User: The target is an NAD-dependent epimerase/dehydratase domain-containing protein from the PVC group: MQWEGFLSYRVKVAKAGEAYTVIGYKGKQVRDQIHSADVVAAFLEFAANPRCGEVYNLGGGRANSASVLECLERLGDLLGRKVAWAYQEQARVGDHICYITNMAKFRRDFPNWRMEWSLERILRRMTLGEG

The starting design is a 94-residue minibinder: QIVEEFARRASKLKPRVRDKLRRLARFLDEGEGSREELLDYFEELIKDSDDEERLELLKAFAEMLALFIRRNYGFPRGEVYIRRDDGGVTLVFR

A model of the two together, with the target as the first chain:
């Protein structure tokens, strides 16, 4: 099980020079990403001022989101070559075109939390080993 | 103690992850350092971890954090855990 979800698989395929299979939604499905260090920072903000009975969703939000095709393009830019892909039209059962975490509740209650790992920084770390 | 809670939950962790979390648990039990120092320590722990190790570290940290919160803020029945859904993490405290 991988923390960054499908990002790790996309990076693996792109680094191998293989074609990535884009499934459904014309490759325009969007997901946000959050680095584990940013999740721990959020947990520490919560521990300093805990709110019993609350549920908080943690994710990268709109700022840290990309479509499948945008992600492949960014990977290609980082690798210095185009990432090949092939399209398969039939979407998986239960897939949704857009999942972006609504961070508004968490940011309102914990305004000192800052996301330090942009999507670009995450992708650079996964492809180039940069920190 | 957080160290004792770690021992109860450590049985399924990879050795490298167990060692990293044992050091983290001692840090929490001793009550030393700032939040900034703890973040730096956690970032050092994940520096050479793969994705699976990072998830295990985060899950174990959430469990230790629940114990820390109960002890320090008087929430005797709170649990902190992680639900992974598509692209996100849900922090739940009840």
């Amino acid at each position: 099980m991988q923390w960054e979800g499908f990002l790790s698989y996309r990076v693996k395929v792109a680094k191998a020079g293989e074609a990535y299979t884009v499934i459904g939604y014309k490759g325009k499905q969007v997901r946000d990403q959050i680095h584990s260090a940013d999740v721990v920072a959020a947990f520490l903000e919560f521990a300093a001022n805990p709110r019993c009975g609350e549920v908080y969703n943690l994710g990268g939000g709109r700022a840290n989101s990309a479509s499948v095709l945008e992600c492949l393009e960014r990977l290609g830019d980082l690798l210095g070559r185009k990432v090949a892909w092939a399209y398969q039209e039939q979407a998986r059962v239960g897939d949704h075109i857009c999942y972006i975490t609504n961070m508004a509740k968490f940011r309102r209650d914990f305004p000192n939390w800052r996301m330090e790992w942009s999507l670009e920084r995450i992708l650079r770390r996964m492809t180039l080993g940069e920190g | 103690q957080i160290v004792e809670e770690f021992a109860r939950r450590a049985s399924k962790l990879k050795p490298r992850v167990r060692d990293k979390l044992r050091r983290l648990a001692r840090f929490l039990d001793e009550g030393e350092g700032s939040r900034e120092e703890l973040l730096d320590y956690f970032e050092e722990l994940i520096k050479d971890s793969d994705d699976e190790e990072r998830l295990e570290l985060l899950k174990a940290f959430a469990e230790m954090l629940a114990l820390f919160i109960r002890r320090n803020y008087g929430f005797p029945r709170g649990e902190v855990y992680i639900r992974r859904d598509d692209g996100g993490v849900t922090l739940v405290f009840r």

Where do they meet?

Advisor: All structures and binding verdicts here come from computed models, not measurements. The binder's third and fourth helices cover a largely nonpolar target helix carrying Val40, Phe43, Leu44 and Phe46. Its second strand pairs with the target's backbone between Gly53 and Leu58. Each round makes one swap in the baseline, the best design so far.

User: Binder Arg84, in the first strand, touches target Trp3 and hydrogen-bonds to the target's Gln2 backbone. Is the Arg84 to Glu variant stronger or weaker than the baseline?

Advisor: Neither, it is predicted to be about on par. Glutamate touches target Met1 instead, so arginine's contacts seem dispensable.

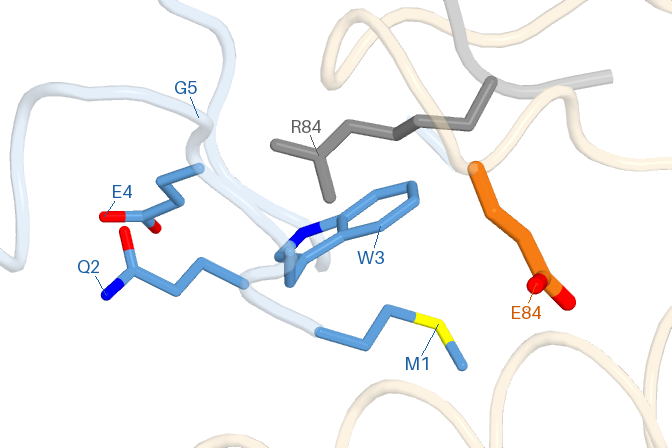
Binder Arg84 to Glu, with the old side chain gray, the new one orange and target Met1 through Gly5 blue. The close-ups each come from a single predicted structure, whose polar contacts are dashed; the discussion ignores those that don't recur across predictions.

User: Should Arg84 to Tyr, replacing that same arginine, be considered a gain-of-binding swap?

Advisor: No, it is predicted to be neutral. Tyrosine finds no steady partner, again suggesting that this position contributes little.

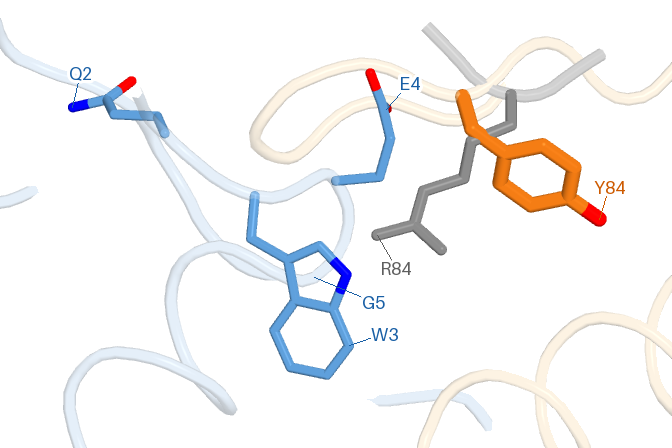
Binder Arg84 to Tyr beside target Gln2 through Gly5.

User: Binder Leu91, in the second strand, rests on target Phe43 and Phe46 and pairs with target Tyr56's backbone. Explain what Leu91 to Lys does.

Advisor: It impairs predicted binding, and the binder has no reliable placement. Burying a charge among aromatic rings is probably costly.

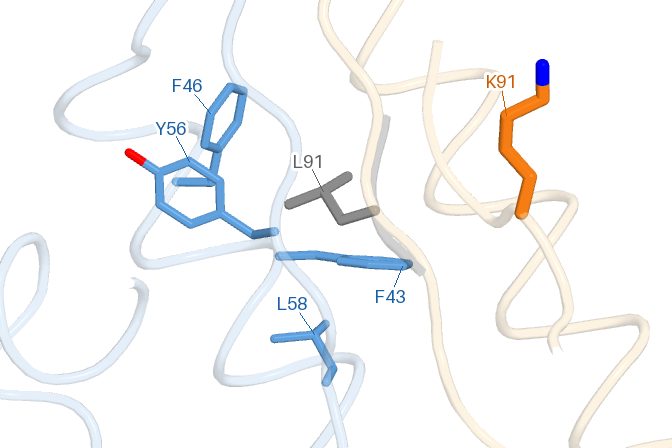
Binder Leu91 to Lys, overlaid on the earlier pose, with target Phe43, Phe46, Tyr56 and Leu58.

User: Binder Leu58, in the fourth helix, contacts target Trp3, Val39 and Phe43. Would you expect Leu58 to Ile to loosen the hold?

Advisor: No, the modelled hold is about the same. Isoleucine keeps target Trp3 and Phe43 and trades Val39 for Ser36. A similar nonpolar side chain apparently serves as well.

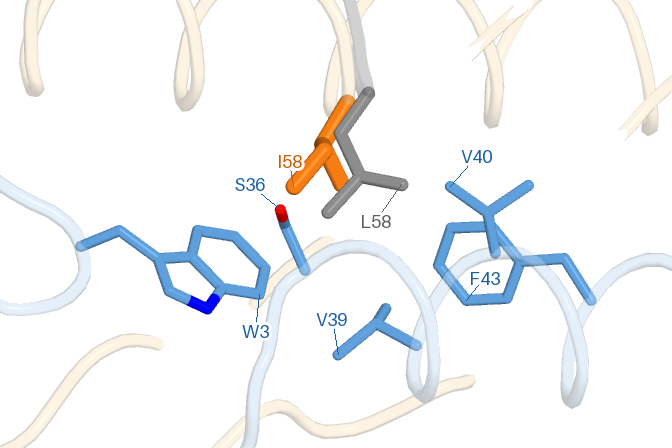
Binder Leu58 to Ile among target Trp3, Ser36, Val39 and Phe43.

User: Binder Arg35, in the third helix, lies against target Leu44. Does Arg35 to Tyr leave binding unchanged?

Advisor: No, predicted binding goes down, and the docking becomes uncertain. A flexible, positive side chain may suit nearby target Glu45 better than a rigid ring does.

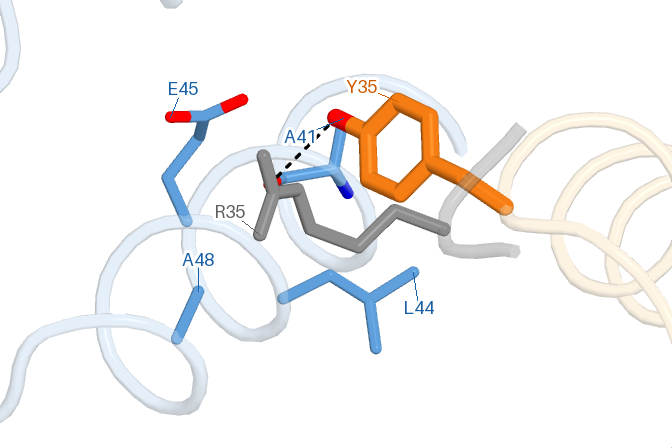
Binder Arg35 to Tyr near target Ala41, Leu44, Glu45 and Ala48.

User: Binder Arg54, in the fourth helix, only grazes target Ser36. Tell me what Arg54 to Tyr does to affinity.

Advisor: It lowers predicted affinity, and no dependable bound arrangement emerges. Arginine's faint contact doesn't explain the loss.

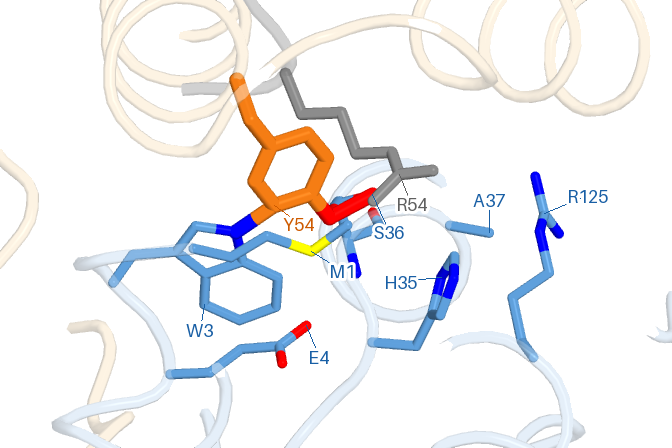
Binder Arg54 to Tyr with target Trp3, Glu4, His35 and Ser36.

User: Binder Phe75, in a loop, touches target Pro50 and Cys52. Is the Phe75 to His variant stronger or weaker?

Advisor: Neither, it is computed to roughly match the baseline. Histidine makes no lasting contact, while binder Phe93 picks up target Arg51, which may compensate.

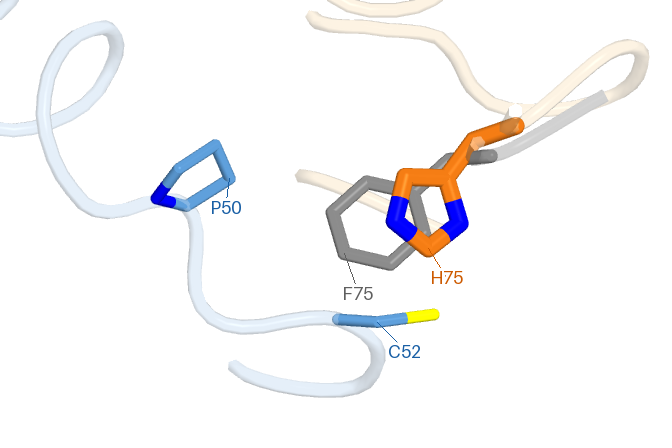
Binder Phe75 to His beside target Pro50 and Cys52.

User: Binder Ala62, in the fourth helix, just reaches target Phe43. Does Ala62 to Val count as a gain in binding?

Advisor: No, it is predicted to lose binding. The complex is no longer modelled with confidence, perhaps because branched valine crowds the target's ring.

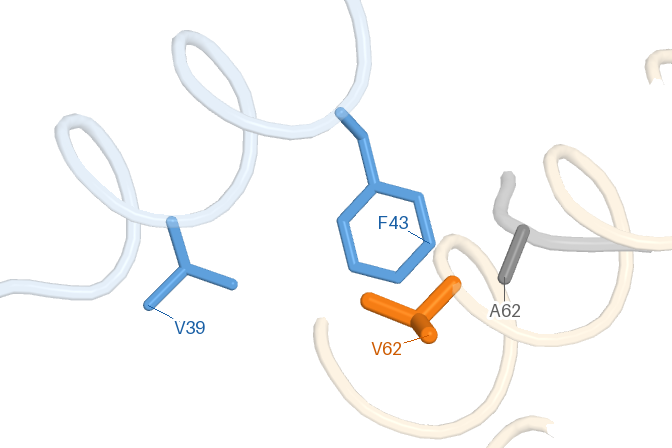
Binder Ala62 to Val near target Val39 and Phe43.

User: Explain what Ala62 to Leu does at that same light contact.

Advisor: It impairs predicted binding, again with no trustworthy placement. Both larger residues fare worse, suggesting room for only a small one.

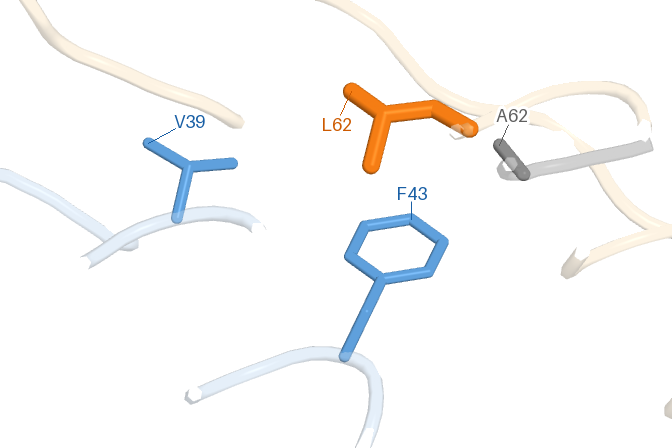
Binder Ala62 to Leu near target Val39 and Phe43.

User: Back at binder Phe75, against target Pro50 and Cys52, would Phe75 to Val loosen the hold?

Advisor: No, the predicted hold is essentially unchanged. Like histidine, valine has no consistent target contact, so the phenyl ring looks optional.

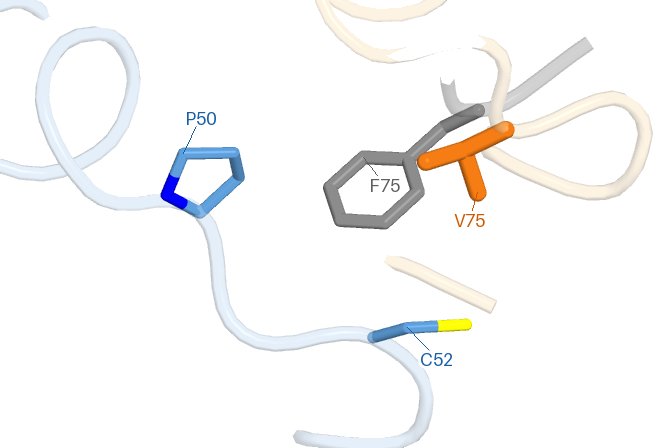
Binder Phe75 to Val beside target Pro50 and Cys52.

User: Binder Asp86, in the loop between the strands, forms a salt bridge with target Arg31. Does Asp86 to Pro leave binding unchanged?

Advisor: No, predicted binding goes up, and this becomes the baseline. Proline gives up the bridge and rests on target Tyr99. Binder Glu43, Val89 and Phe93 gain contacts with target Trp117, Leu58 and Arg51, respectively. Proline restricts the backbone and may steady the loop in a useful shape.

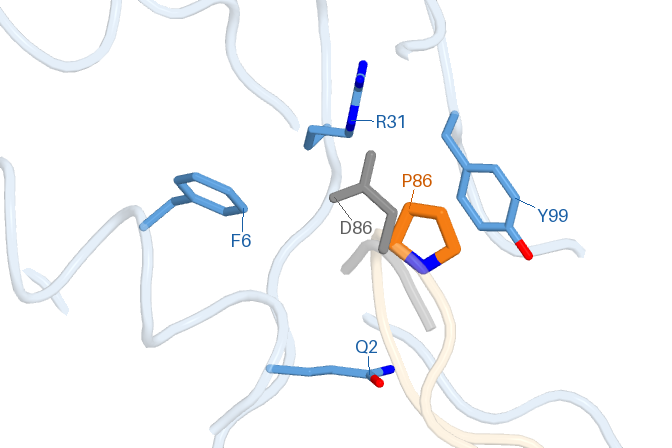
Binder Asp86 to Pro with target Gln2, Phe6, Arg31 and Tyr99.

User: Binder Leu91 now nestles among target Phe43, Phe46 and Tyr56. Tell me what Leu91 to Val does to affinity.

Advisor: It lowers computed affinity. Valine touches target Phe43 and Leu58, but the binder strand loses its backbone hydrogen bonds to target Tyr56 and Leu58. Leucine's longer reach probably fills the pocket while keeping the strands aligned.

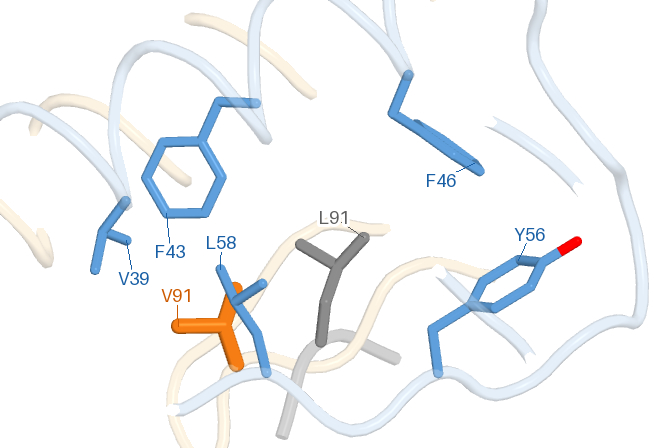
Binder Leu91 to Val among target Phe43, Phe46, Tyr56 and Leu58.

User: Binder Glu43, in the third helix, touches target Ala37 and Trp117, hydrogen-bonding to the latter. Is the Glu43 to Leu variant stronger or weaker?

Advisor: Stronger in the prediction, so it joins Pro86 in the baseline. Leucine keeps both neighbours without the hydrogen bond. This nonpolar patch likely prefers a side chain that sheds water more easily than charged glutamate.

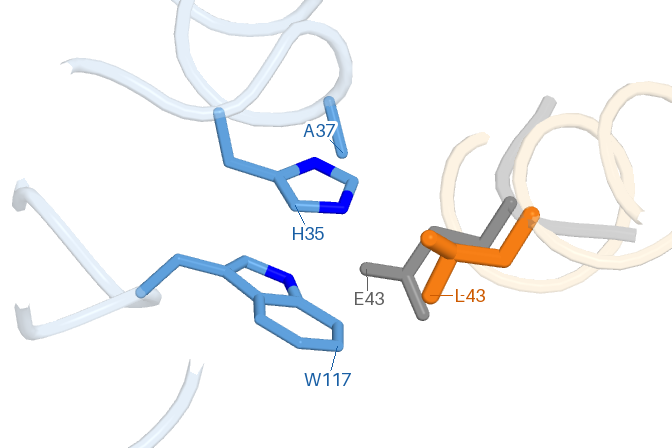
Binder Glu43 to Leu beside target His35, Ala37 and Trp117.

User: Binder Asp85, in the loop next to Pro86, leans on target Tyr99. Should Asp85 to Thr be considered a gain-of-binding swap?

Advisor: Yes, the predicted gain is large, and the swap is carried forward. Threonine only brushes target Tyr99, and binder Tyr73 loses its hydrogen bond to target Ala47's backbone, so the contacts don't explain it. Removing a charge or altering the loop's shape might contribute.

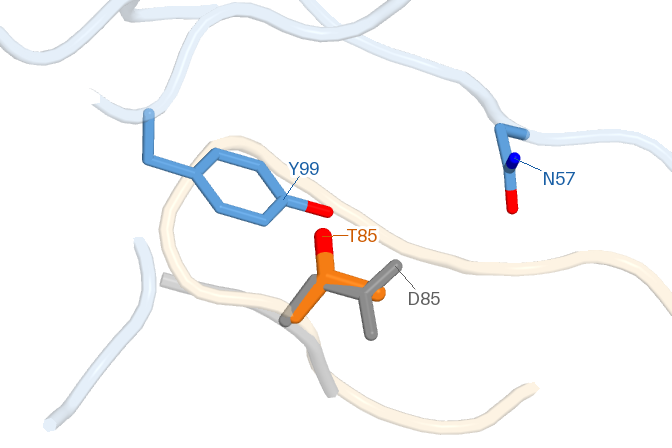
Binder Asp85 to Thr near target Asn57 and Tyr99.

User: Binder Ile46, in the third helix, skims target His35 and Ser36. Explain what Ile46 to Ala does.

Advisor: It impairs modelled binding. Alanine grazes only target Ser36. Binder Ala62 loses contact with target Phe43, and binder Leu65 and Ile69 lose target Ala47. Isoleucine's bulk may help position the neighbouring helix.

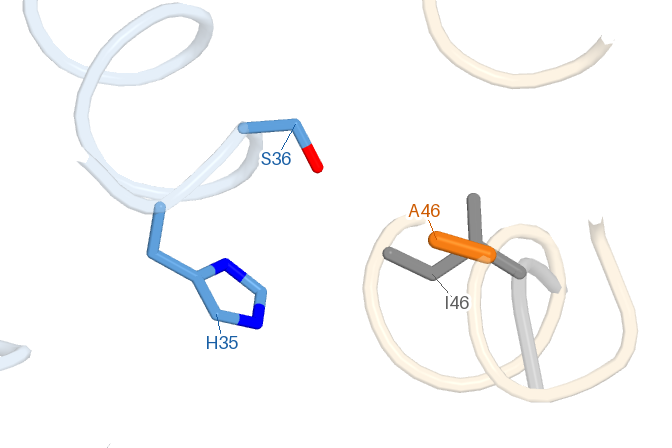
Binder Ile46 to Ala beside target His35 and Ser36.

User: Binder Gly88, in the loop before the second strand, lightly touches target Trp3, Ile34 and Leu58. Would you expect Gly88 to Tyr to loosen the hold?

Advisor: Yes, the predicted hold loosens greatly. Tyrosine reaches target Asn57 and Thr101, but binder Leu58 leaves target Phe43, and binder Phe93 loses target Arg51 and its backbone bond to target Glu54. Fitting a ring into this turn probably displaces the binder.

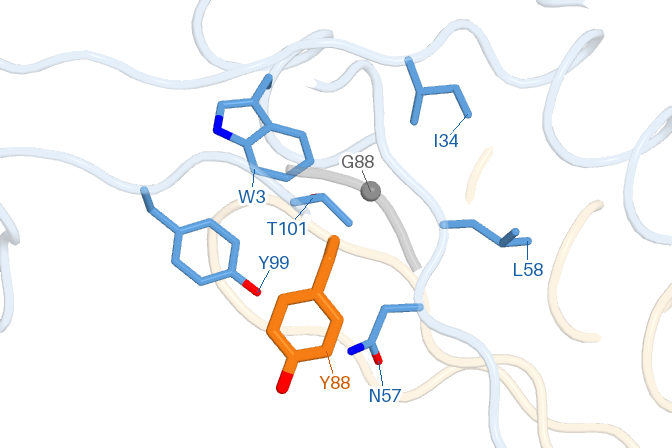
Binder Gly88 to Tyr with target Trp3, Ile34, Asn57, Leu58 and Thr101.

User: In the current baseline, binder Arg84 hardly reaches target Trp3. Does Arg84 to Glu leave binding unchanged here?

Advisor: No, predicted binding goes down. Glutamate contacts target Gln2 and Trp3 and hydrogen-bonds to their backbones, but binder Leu58 and Ala62 both lose target Phe43. The same swap is neutral in the starting design, so its effect seems to depend on context, possibly the altered loop next door.

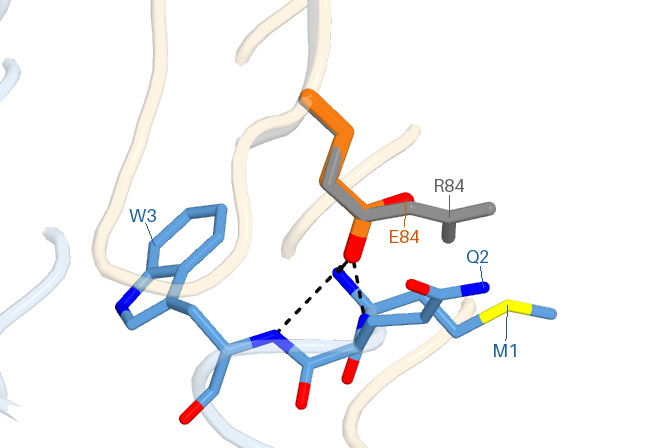
Binder Arg84 to Glu beside target Met1, Gln2 and Trp3.

User: Which design comes out best overall?

Advisor: The one combining Glu43 to Leu, Asp85 to Thr and Asp86 to Pro, which is predicted to bind far better than the start: QIVEEFARRASKLKPRVRDKLRRLARFLDEGEGSREELLDYFLELIKDSDDEERLELLKAFAEMLALFIRRNYGFPRGEVYIRRTPGGVTLVFR

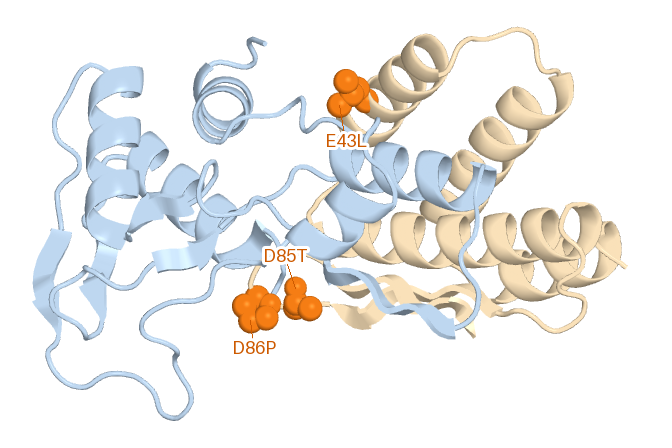
The whole final complex, with the target pale blue, the binder pale orange and the side chains that differ from the start as orange spheres.

User: What does this target want from a binder?

Advisor: The predictions favor a nonpolar face over the target helix, centred on its Phe43, together with a paired strand. Binder Leu38, Leu39, Phe42, Leu58, Phe61, Leu65 and Ile69 form that face, though only position 58 is varied, and it accepts isoleucine. Binder Val89, Leu91 and Phe93 supply the backbone pairing, with leucine preferred at 91 over shorter valine or charged lysine.

Elsewhere on the binder, they favor leucine at 43 against target Trp117, and threonine at 85 and proline at 86 near target Tyr99. They also favor keeping binder Ala62 and Gly88 small, Ile46 bulky, and arginine rather than tyrosine at 35 and 54, while position 75 is tolerant. The swaps to avoid include those that add contacts around the edge while giving up packing on target Phe43 or hydrogen bonds along the strand.